# Designing a minibinder for the 26S proteasome non-ATPase regulatory subunit 1-like protein

The target is the 26S proteasome non-ATPase regulatory subunit 1-like protein of Diaphorina citri.

Target sequence: MIELKEFSLKKLNDIVDDFWPEVSEAIQKIEILHEDKGFPQYKLAALVASKVYFHLGSFSDSLQYALGAGDLFDVRNDTVYVKTIICKYSNIQIFRYSNVQIFRYSNSTKNFLS

Starting binder sequence: SRIFDKAIRTGGRLSPAEVREVQRYMDSRIAEMRRADAAAQRGGDPERALRIRKSTVQEWAQLLDL

Predicted complex (target, then binder):
């Protein structure tokens, strides 16, 4: 039972880049496997879901699942998929950093003048 | 395939040898899918390739429910 689930998920990960339209029809099942933290390969389910959403152009969902894949998402892999996720993540962090810097600068100026 | 149908019917209650047989069947389906896709790219039958893609991935998705 679990052995065949793991086998199926590993093979889906191997073929998703070529067959993502068909794999996307099973996306809900893959998402359920990720939500089951008792399933030993729940992080692999997140990785497959991330790749499906990447191919669908849903980069926010793709990033969400890439984060859920933990170490299985290999930032050193030089693929369009990985570069796209890193770019999406970096844009969010740059936005957060810029807001923190503006807030810190604004508070520092107020404290100095008070 | 008889072994794939048994896997679904029994909810994955298979011997180790039967599990390996299911795995071999599913690997052969992926190989068939890739051959059909390559043939379609060479001017072959794209409707056949699509049917094989859909049926193969549907079988893989059924295994996720075990």

Every structure and binding outcome described here is computed, not measured.

## 1. Arginine 53 to methionine

The starting binder is the first template, the design to which substitutions are applied and against which they are judged. Its Arg53, in helix 3, lies against the target's Phe19 and forms a salt bridge with Glu22. What happens with methionine there?

Prediction: The modelled interaction gets weaker. Met53 still touches both residues but has no charge to pair with Glu22, so the lost salt bridge is the likely cause.

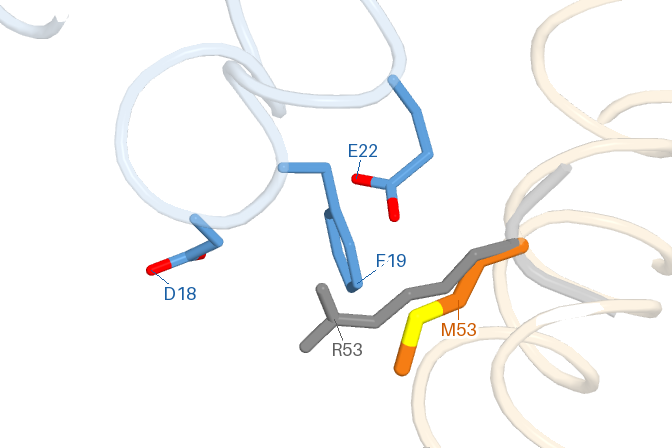
Arginine 53 to methionine, with the old side chain in gray, the new one in orange and target residues Asp18, Phe19 and Glu22 in blue. Each close-up shows one of several predicted models, with close polar atoms joined by dashes; the text goes by what most predictions agree on, which may be fewer bonds.

## 2. Arginine 34 to glutamate, leucine 66 to methionine

The binder's Arg34, in helix 2, pairs with target Asp18 and rests on Phe19, while its final residue, Leu66, touches target Leu4. How does the double mutant fare?

Prediction: It ranks lower than the template. Glu34 makes no lasting contact, whereas Met66 keeps Leu4 and adds a backbone hydrogen bond to target Lys5. Placing an acid near Asp18 probably hurts, though either substitution could contribute.

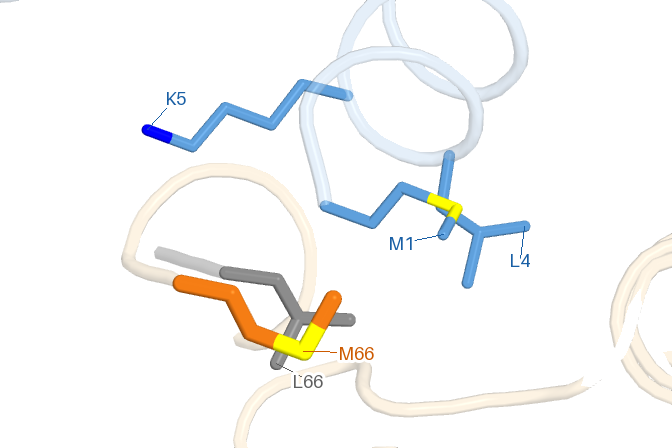
Leucine 66 to methionine, beside target Met1, Leu4 and Lys5.

## 3. Leucine 14 to isoleucine, valine 22 to tyrosine

The binder's loop residue Leu14 only grazes target Leu4, while Val22 in helix 2 sits against it. What follows from replacing both?

Prediction: Predicted affinity is essentially unchanged, and the template stays. Ile14 and Tyr22 meet Leu4 much as before. Binder Met26 gains target Ser8 and Lys11, but binder Val19 loses Leu4, so shifts like these may cancel out.

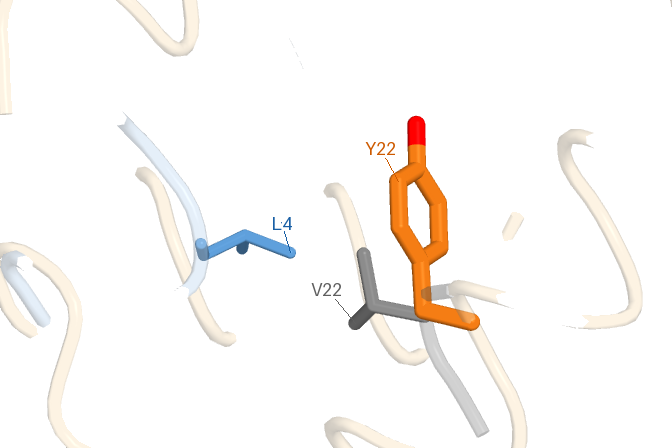
Valine 22 to tyrosine, beside target Leu4.

## 4. Leucine 64 to valine

Leu64, in the binder's helix 3, nestles among the target's Ser8, Leu9, Leu12 and Leu33. What does a shorter side chain do?

Prediction: The substitution is computed to be unfavorable. Of those partners, Val64 reaches only Leu33. Valine is hydrophobic too, but appears too short to fill this leucine-lined patch.

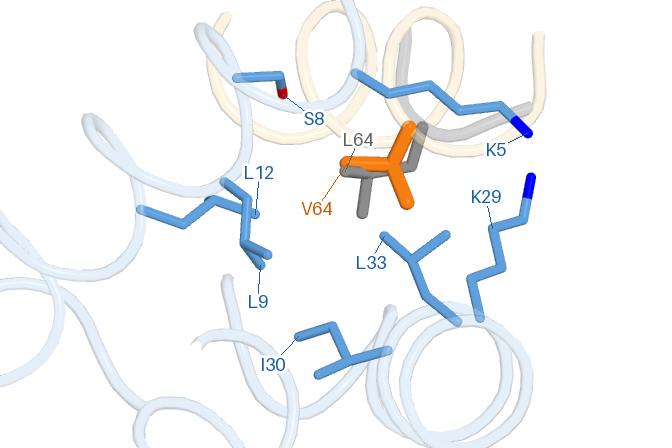
Leucine 64 to valine, among target residues including Ser8, Leu9, Leu12 and Leu33.

## 5. Leucine 14 to glutamate

The binder's Leu14 makes only glancing contact with target Leu4. What is the effect of a charged residue in this loop?

Prediction: The mutant is less likely to bind, by the model. Glu14 finds no stable partner, although binder Gly12 gains a backbone hydrogen bond with target Met1. The contacts explain little here, but a charge may be poorly suited to the vicinity of nonpolar Leu4.

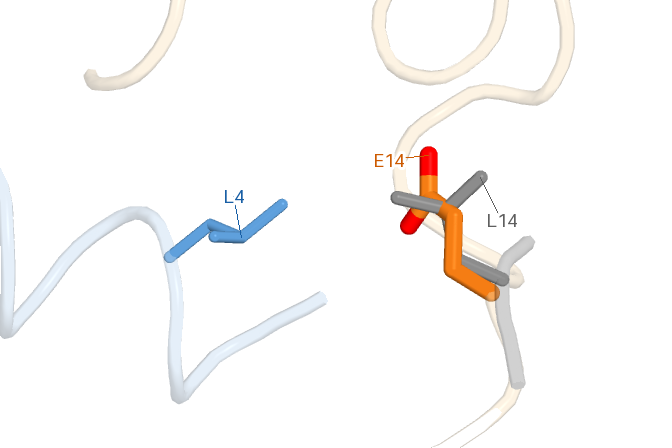
Leucine 14 to glutamate, near target Leu4.

## 6. Glutamine 23 to tryptophan

Gln23, in the binder's helix 2, leans on target Phe7. How does a large aromatic side chain compare?

Prediction: Predicted affinity decreases. Trp23 still meets Phe7, but binder Met26 loses that ring, and binder Val19 loses target Glu3 and Leu4. The bulky indole seems to disturb its neighbors' packing in this template.

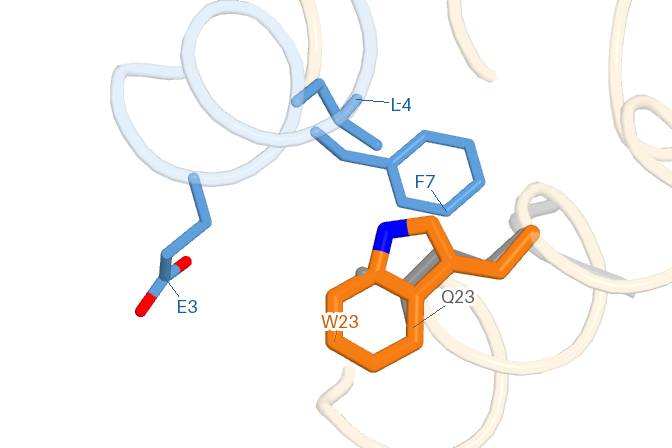
Glutamine 23 to tryptophan, with target Glu3, Leu4 and Phe7.

## 7. Glycine 11 to glutamine, aspartate 37 to histidine

The binder's loop residue Gly11 brushes target Met1, and its Asp37, in helix 2, scarcely reaches target Phe19. What do these two substitutions do?

Prediction: The modelled interaction gets stronger, and this mutant becomes the template. Gln11 remains marginal, while His37 now lies against Phe19. That contact, or the removal of a negative charge near an acidic stretch of the target, may explain the gain, but neither substitution is tested alone.

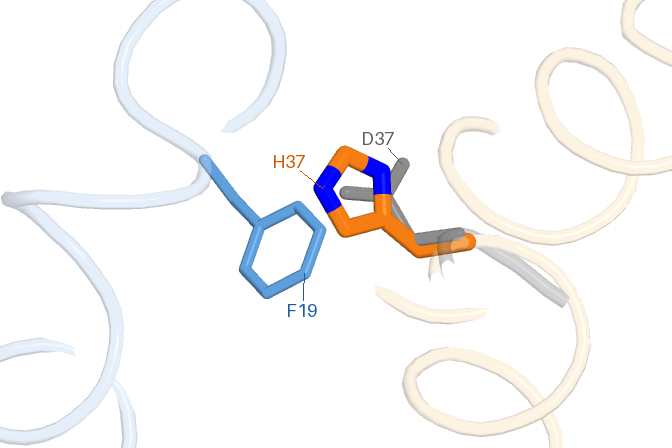
Aspartate 37 to histidine, beside target Phe19.

## 8. Isoleucine 30 to lysine, aspartate 65 to tyrosine

The binder's Ile30, in helix 2, touches target Lys11 and Ile15, and its Asp65, in helix 3, forms a salt bridge with target Lys29. Where does a mutant with both replaced rank?

Prediction: It ranks far lower. Lys30 puts a positive charge close to Lys11, and Tyr65 touches Lys29 without the salt bridge. Both substitutions plausibly spoil the electrostatic match, in unknown shares.

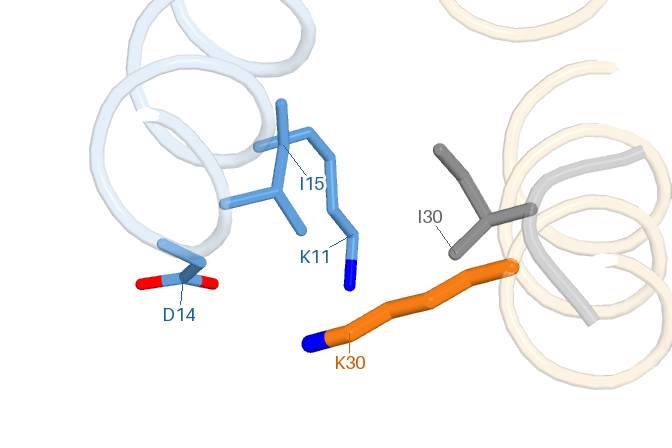
Isoleucine 30 to lysine, with target Lys11, Asp14 and Ile15.

## 9. Leucine 66 to isoleucine

In this template, binder Leu66 touches target Leu4, and its backbone hydrogen bonds to that of target Met1. Does switching to an isomer matter?

Prediction: Predicted affinity decreases. Ile66 keeps Leu4, but its backbone bonds to target Lys5 instead of Met1, and binder Ile30 loses target Ile15. Branching next to the backbone may change how the chain's end settles.

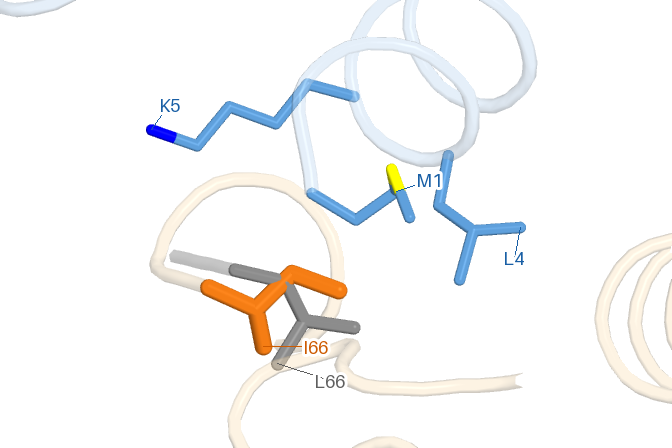
Leucine 66 to isoleucine, with target Met1, Leu4 and Lys5.

## 10. Arginine 53 to methionine

With Gln11 and His37 in the binder, Arg53 still contacts target Phe19 and pairs with Glu22. How does methionine do in this setting?

Prediction: The modelled interaction gets much weaker. Met53 retains the packing without the salt bridge, while binder Leu64 loses target Ser8 and binder Leu66 loses target Leu4. A decline in two templates suggests that the charge pair matters.

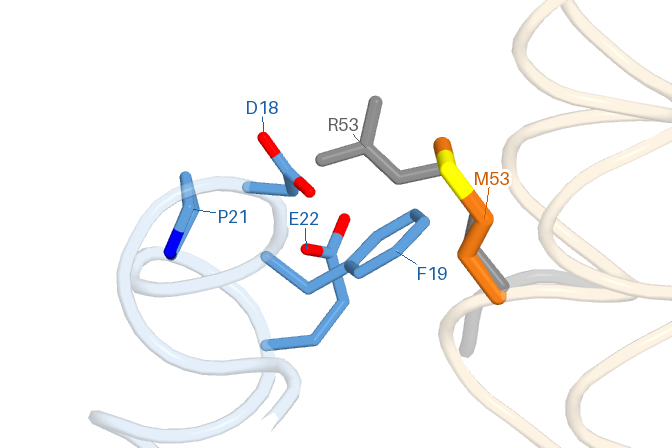
Arginine 53 to methionine, with target Asp18, Phe19, Pro21 and Glu22.

## 11. Histidine 37 to tyrosine, leucine 66 to serine

Binder His37 rests on target Phe19, and binder Leu66 engages target Met1 and Leu4. What comes of enlarging the first and shrinking the second?

Prediction: The mutant is far less likely to bind, by the model. Tyr37 has no persistent contact. Ser66 touches Met1 and makes a backbone hydrogen bond to target Lys5, but leaves Leu4. Losing nonpolar contact at both ends of the interface is a likely cause.

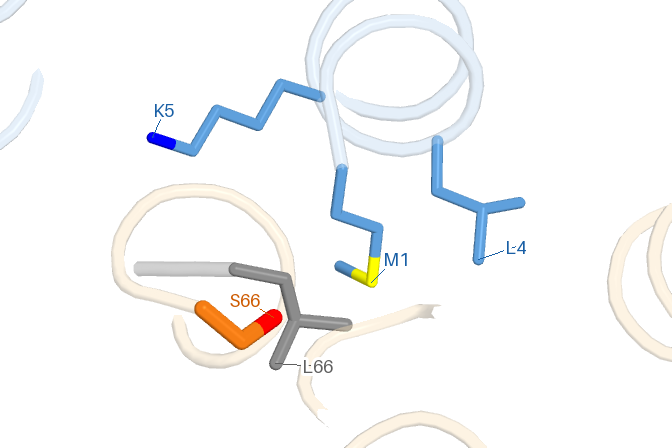
Leucine 66 to serine, with target Met1, Leu4 and Lys5.

## 12. Tryptophan 60 to leucine

Trp60, in the binder's helix 3, lies across target Phe7, Ser8 and Lys11, with a backbone hydrogen bond to Ser8. What happens when leucine takes its place?

Prediction: Predicted affinity increases, and the template now carries Leu60 along with Gln11 and His37. Leu60 keeps the hydrogen bond and touches Ser8, Lys11 and Leu12. In helix 2, Asp27 reaches target Phe7, Met33 reaches target Ile15, and Arg34 bonds to the backbone of target Asp14, although binder Ile30 and Leu66 lose some packing. Leucine may let the helices settle more comfortably onto the target.

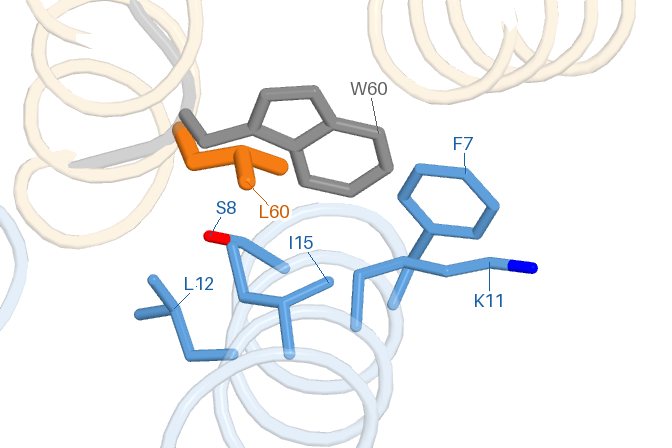
Tryptophan 60 to leucine, with target Phe7, Ser8, Lys11, Leu12 and Ile15.

## 13. Glutamine 23 to tryptophan

Binder Gln23 still sits on target Phe7. How does tryptophan fare now that Leu60 is present?

Prediction: The mutant ranks about level with the template and is not adopted. Trp23 touches Phe7, and target Leu4 loses binder Val19 but gains Leu66. Binder Met26 keeps Phe7 this time, which may be why the earlier penalty is absent.

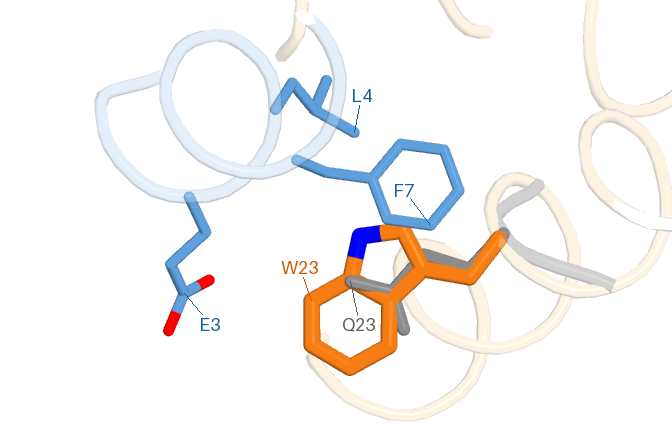
Glutamine 23 to tryptophan, beside target Glu3, Leu4 and Phe7.

## 14. Histidine 37 to glutamine

The ring of binder His37 lies against target Phe19. What changes with glutamine there?

Prediction: The modelled interaction is about as strong as before, and His37 stays. Gln37 also contacts Phe19, suggesting that this position does not need a ring.

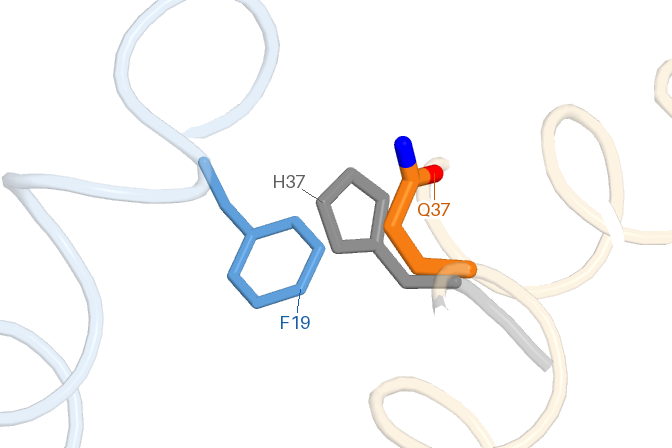
Histidine 37 to glutamine, beside target Phe19.

## 15. Leucine 14 to methionine

Binder Leu14 now skims target Met1 and Leu4. How does methionine compare?

Prediction: The substitution is computed to be roughly neutral and is not kept. Met14 only grazes Leu4, which binder Leu66 regains. Taken with the isoleucine and glutamate mutants, this suggests that the loop position accepts various nonpolar residues more readily than an acid.

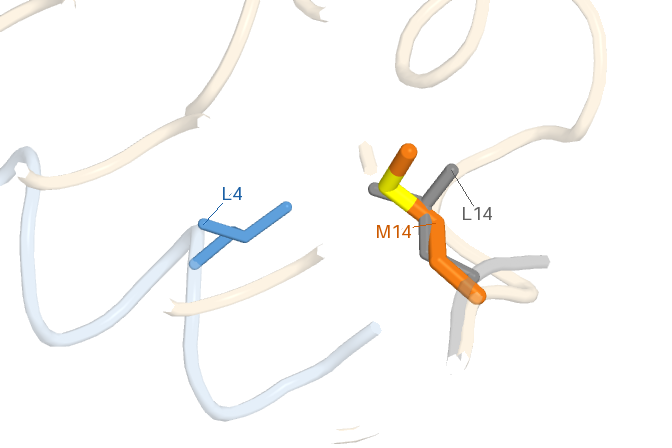
Leucine 14 to methionine, near target Leu4.

## 16. Valine 22 to alanine, leucine 60 to lysine

Binder Val22 touches target Leu4, while binder Leu60 contacts target Ser8, Lys11 and Leu12. What results from trimming one and charging the other?

Prediction: Predicted affinity decreases sharply. Ala22 still reaches Leu4. Lys60 stays against Ser8 and Leu12 but loses Lys11 and the hydrogen bond to Ser8. A positive charge between nonpolar Leu12 and positive Lys11 is probably costly, though alanine may contribute too.

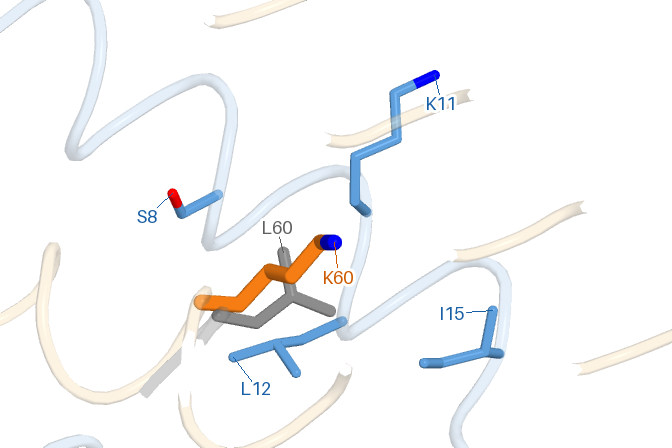
Leucine 60 to lysine, with target Ser8, Lys11, Leu12 and Ile15.

## 17. Methionine 26 to glutamate, leucine 64 to glutamine

The binder's Met26, in helix 2, rests on target Phe7, and its Leu64 meets target Ser8, Leu9, Leu12 and Leu33. How do polar replacements fare?

Prediction: The pair is computed to be strongly unfavorable. Glu26 remains on Phe7. Gln64 hydrogen bonds to Ser8 and keeps Leu33, but loses Leu9 and Leu12, while binder Met33 leaves target Ile15 and Phe19. The new bond probably cannot repay the cost of moving polar groups from water onto hydrophobic surfaces, though the two effects are not separated.

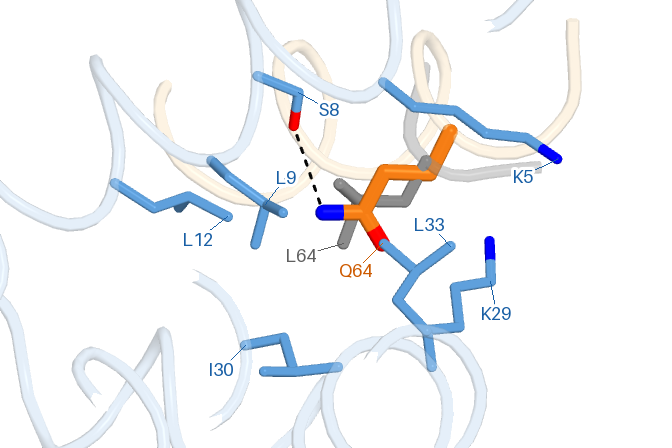
Leucine 64 to glutamine, among target residues including Ser8, Leu9, Leu12 and Leu33.

## 18. Valine 57 to histidine, leucine 60 to tyrosine

In the binder's helix 3, Val57 touches target Glu22 and Val23, and Leu60 touches target Ser8, Lys11 and Leu12. What do rings at both positions do?

Prediction: The mutant is about as likely to bind, by the model, so the template stands. His57 adds target Ile15 and Phe19, Tyr60 preserves leucine's contacts, and binder Lys54 pairs with target Glu25. However, the helix 2 contacts that arrived with Leu60 disappear, perhaps offsetting these gains.

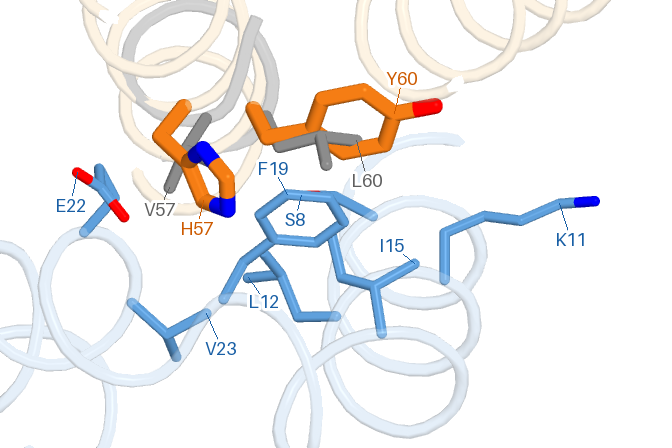
Valine 57 to histidine and leucine 60 to tyrosine, with target residues including Ser8, Leu12, Ile15, Phe19 and Val23.

## What this target wants from a binder

The best design carries glycine 11 to glutamine, aspartate 37 to histidine and tryptophan 60 to leucine. It ranks far higher than the start, and its interface is predicted with confidence.

Final binder sequence: SRIFDKAIRTQGRLSPAEVREVQRYMDSRIAEMRRAHAAAQRGGDPERALRIRKSTVQELAQLLDL

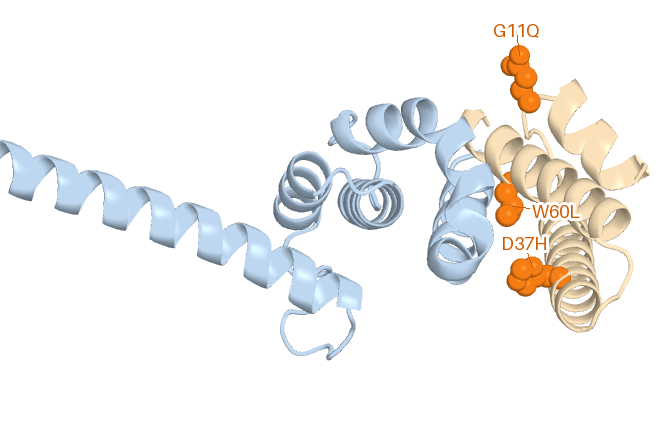
The final complex, with the target in pale blue, the binder in pale orange and the side chains that differ from the start as orange spheres.

The predictions favor a nonpolar face formed by binder helices 2 and 3. Val19, Val22, Met26 and Met33 cover target Leu4, Phe7, Ile15 and Phe19, while Val57 meets target Val23. Position 64 appears to need leucine's reach to span target Leu9, Leu12 and Leu33. Leucine is also preferred to tryptophan at 60 and to isoleucine at 66. At 37, histidine and glutamine serve about equally against target Phe19.

Around that face, the predictions favor complementary charges, with binder Arg53, Arg34, Asp27 and Asp65 opposite target Glu22, Asp18, Lys11 and Lys29, respectively. The evidence is firmest for Arg53, the only one replaced alone.

The model disfavors removing that charge, shortening Leu64 or placing an acid at 14. Double mutants also caution, less directly, against lysine at 30 or 60 and polar residues at 26 or 64. Added bulk at 22, 23 or 57 brings no predicted gain in the mutants tried.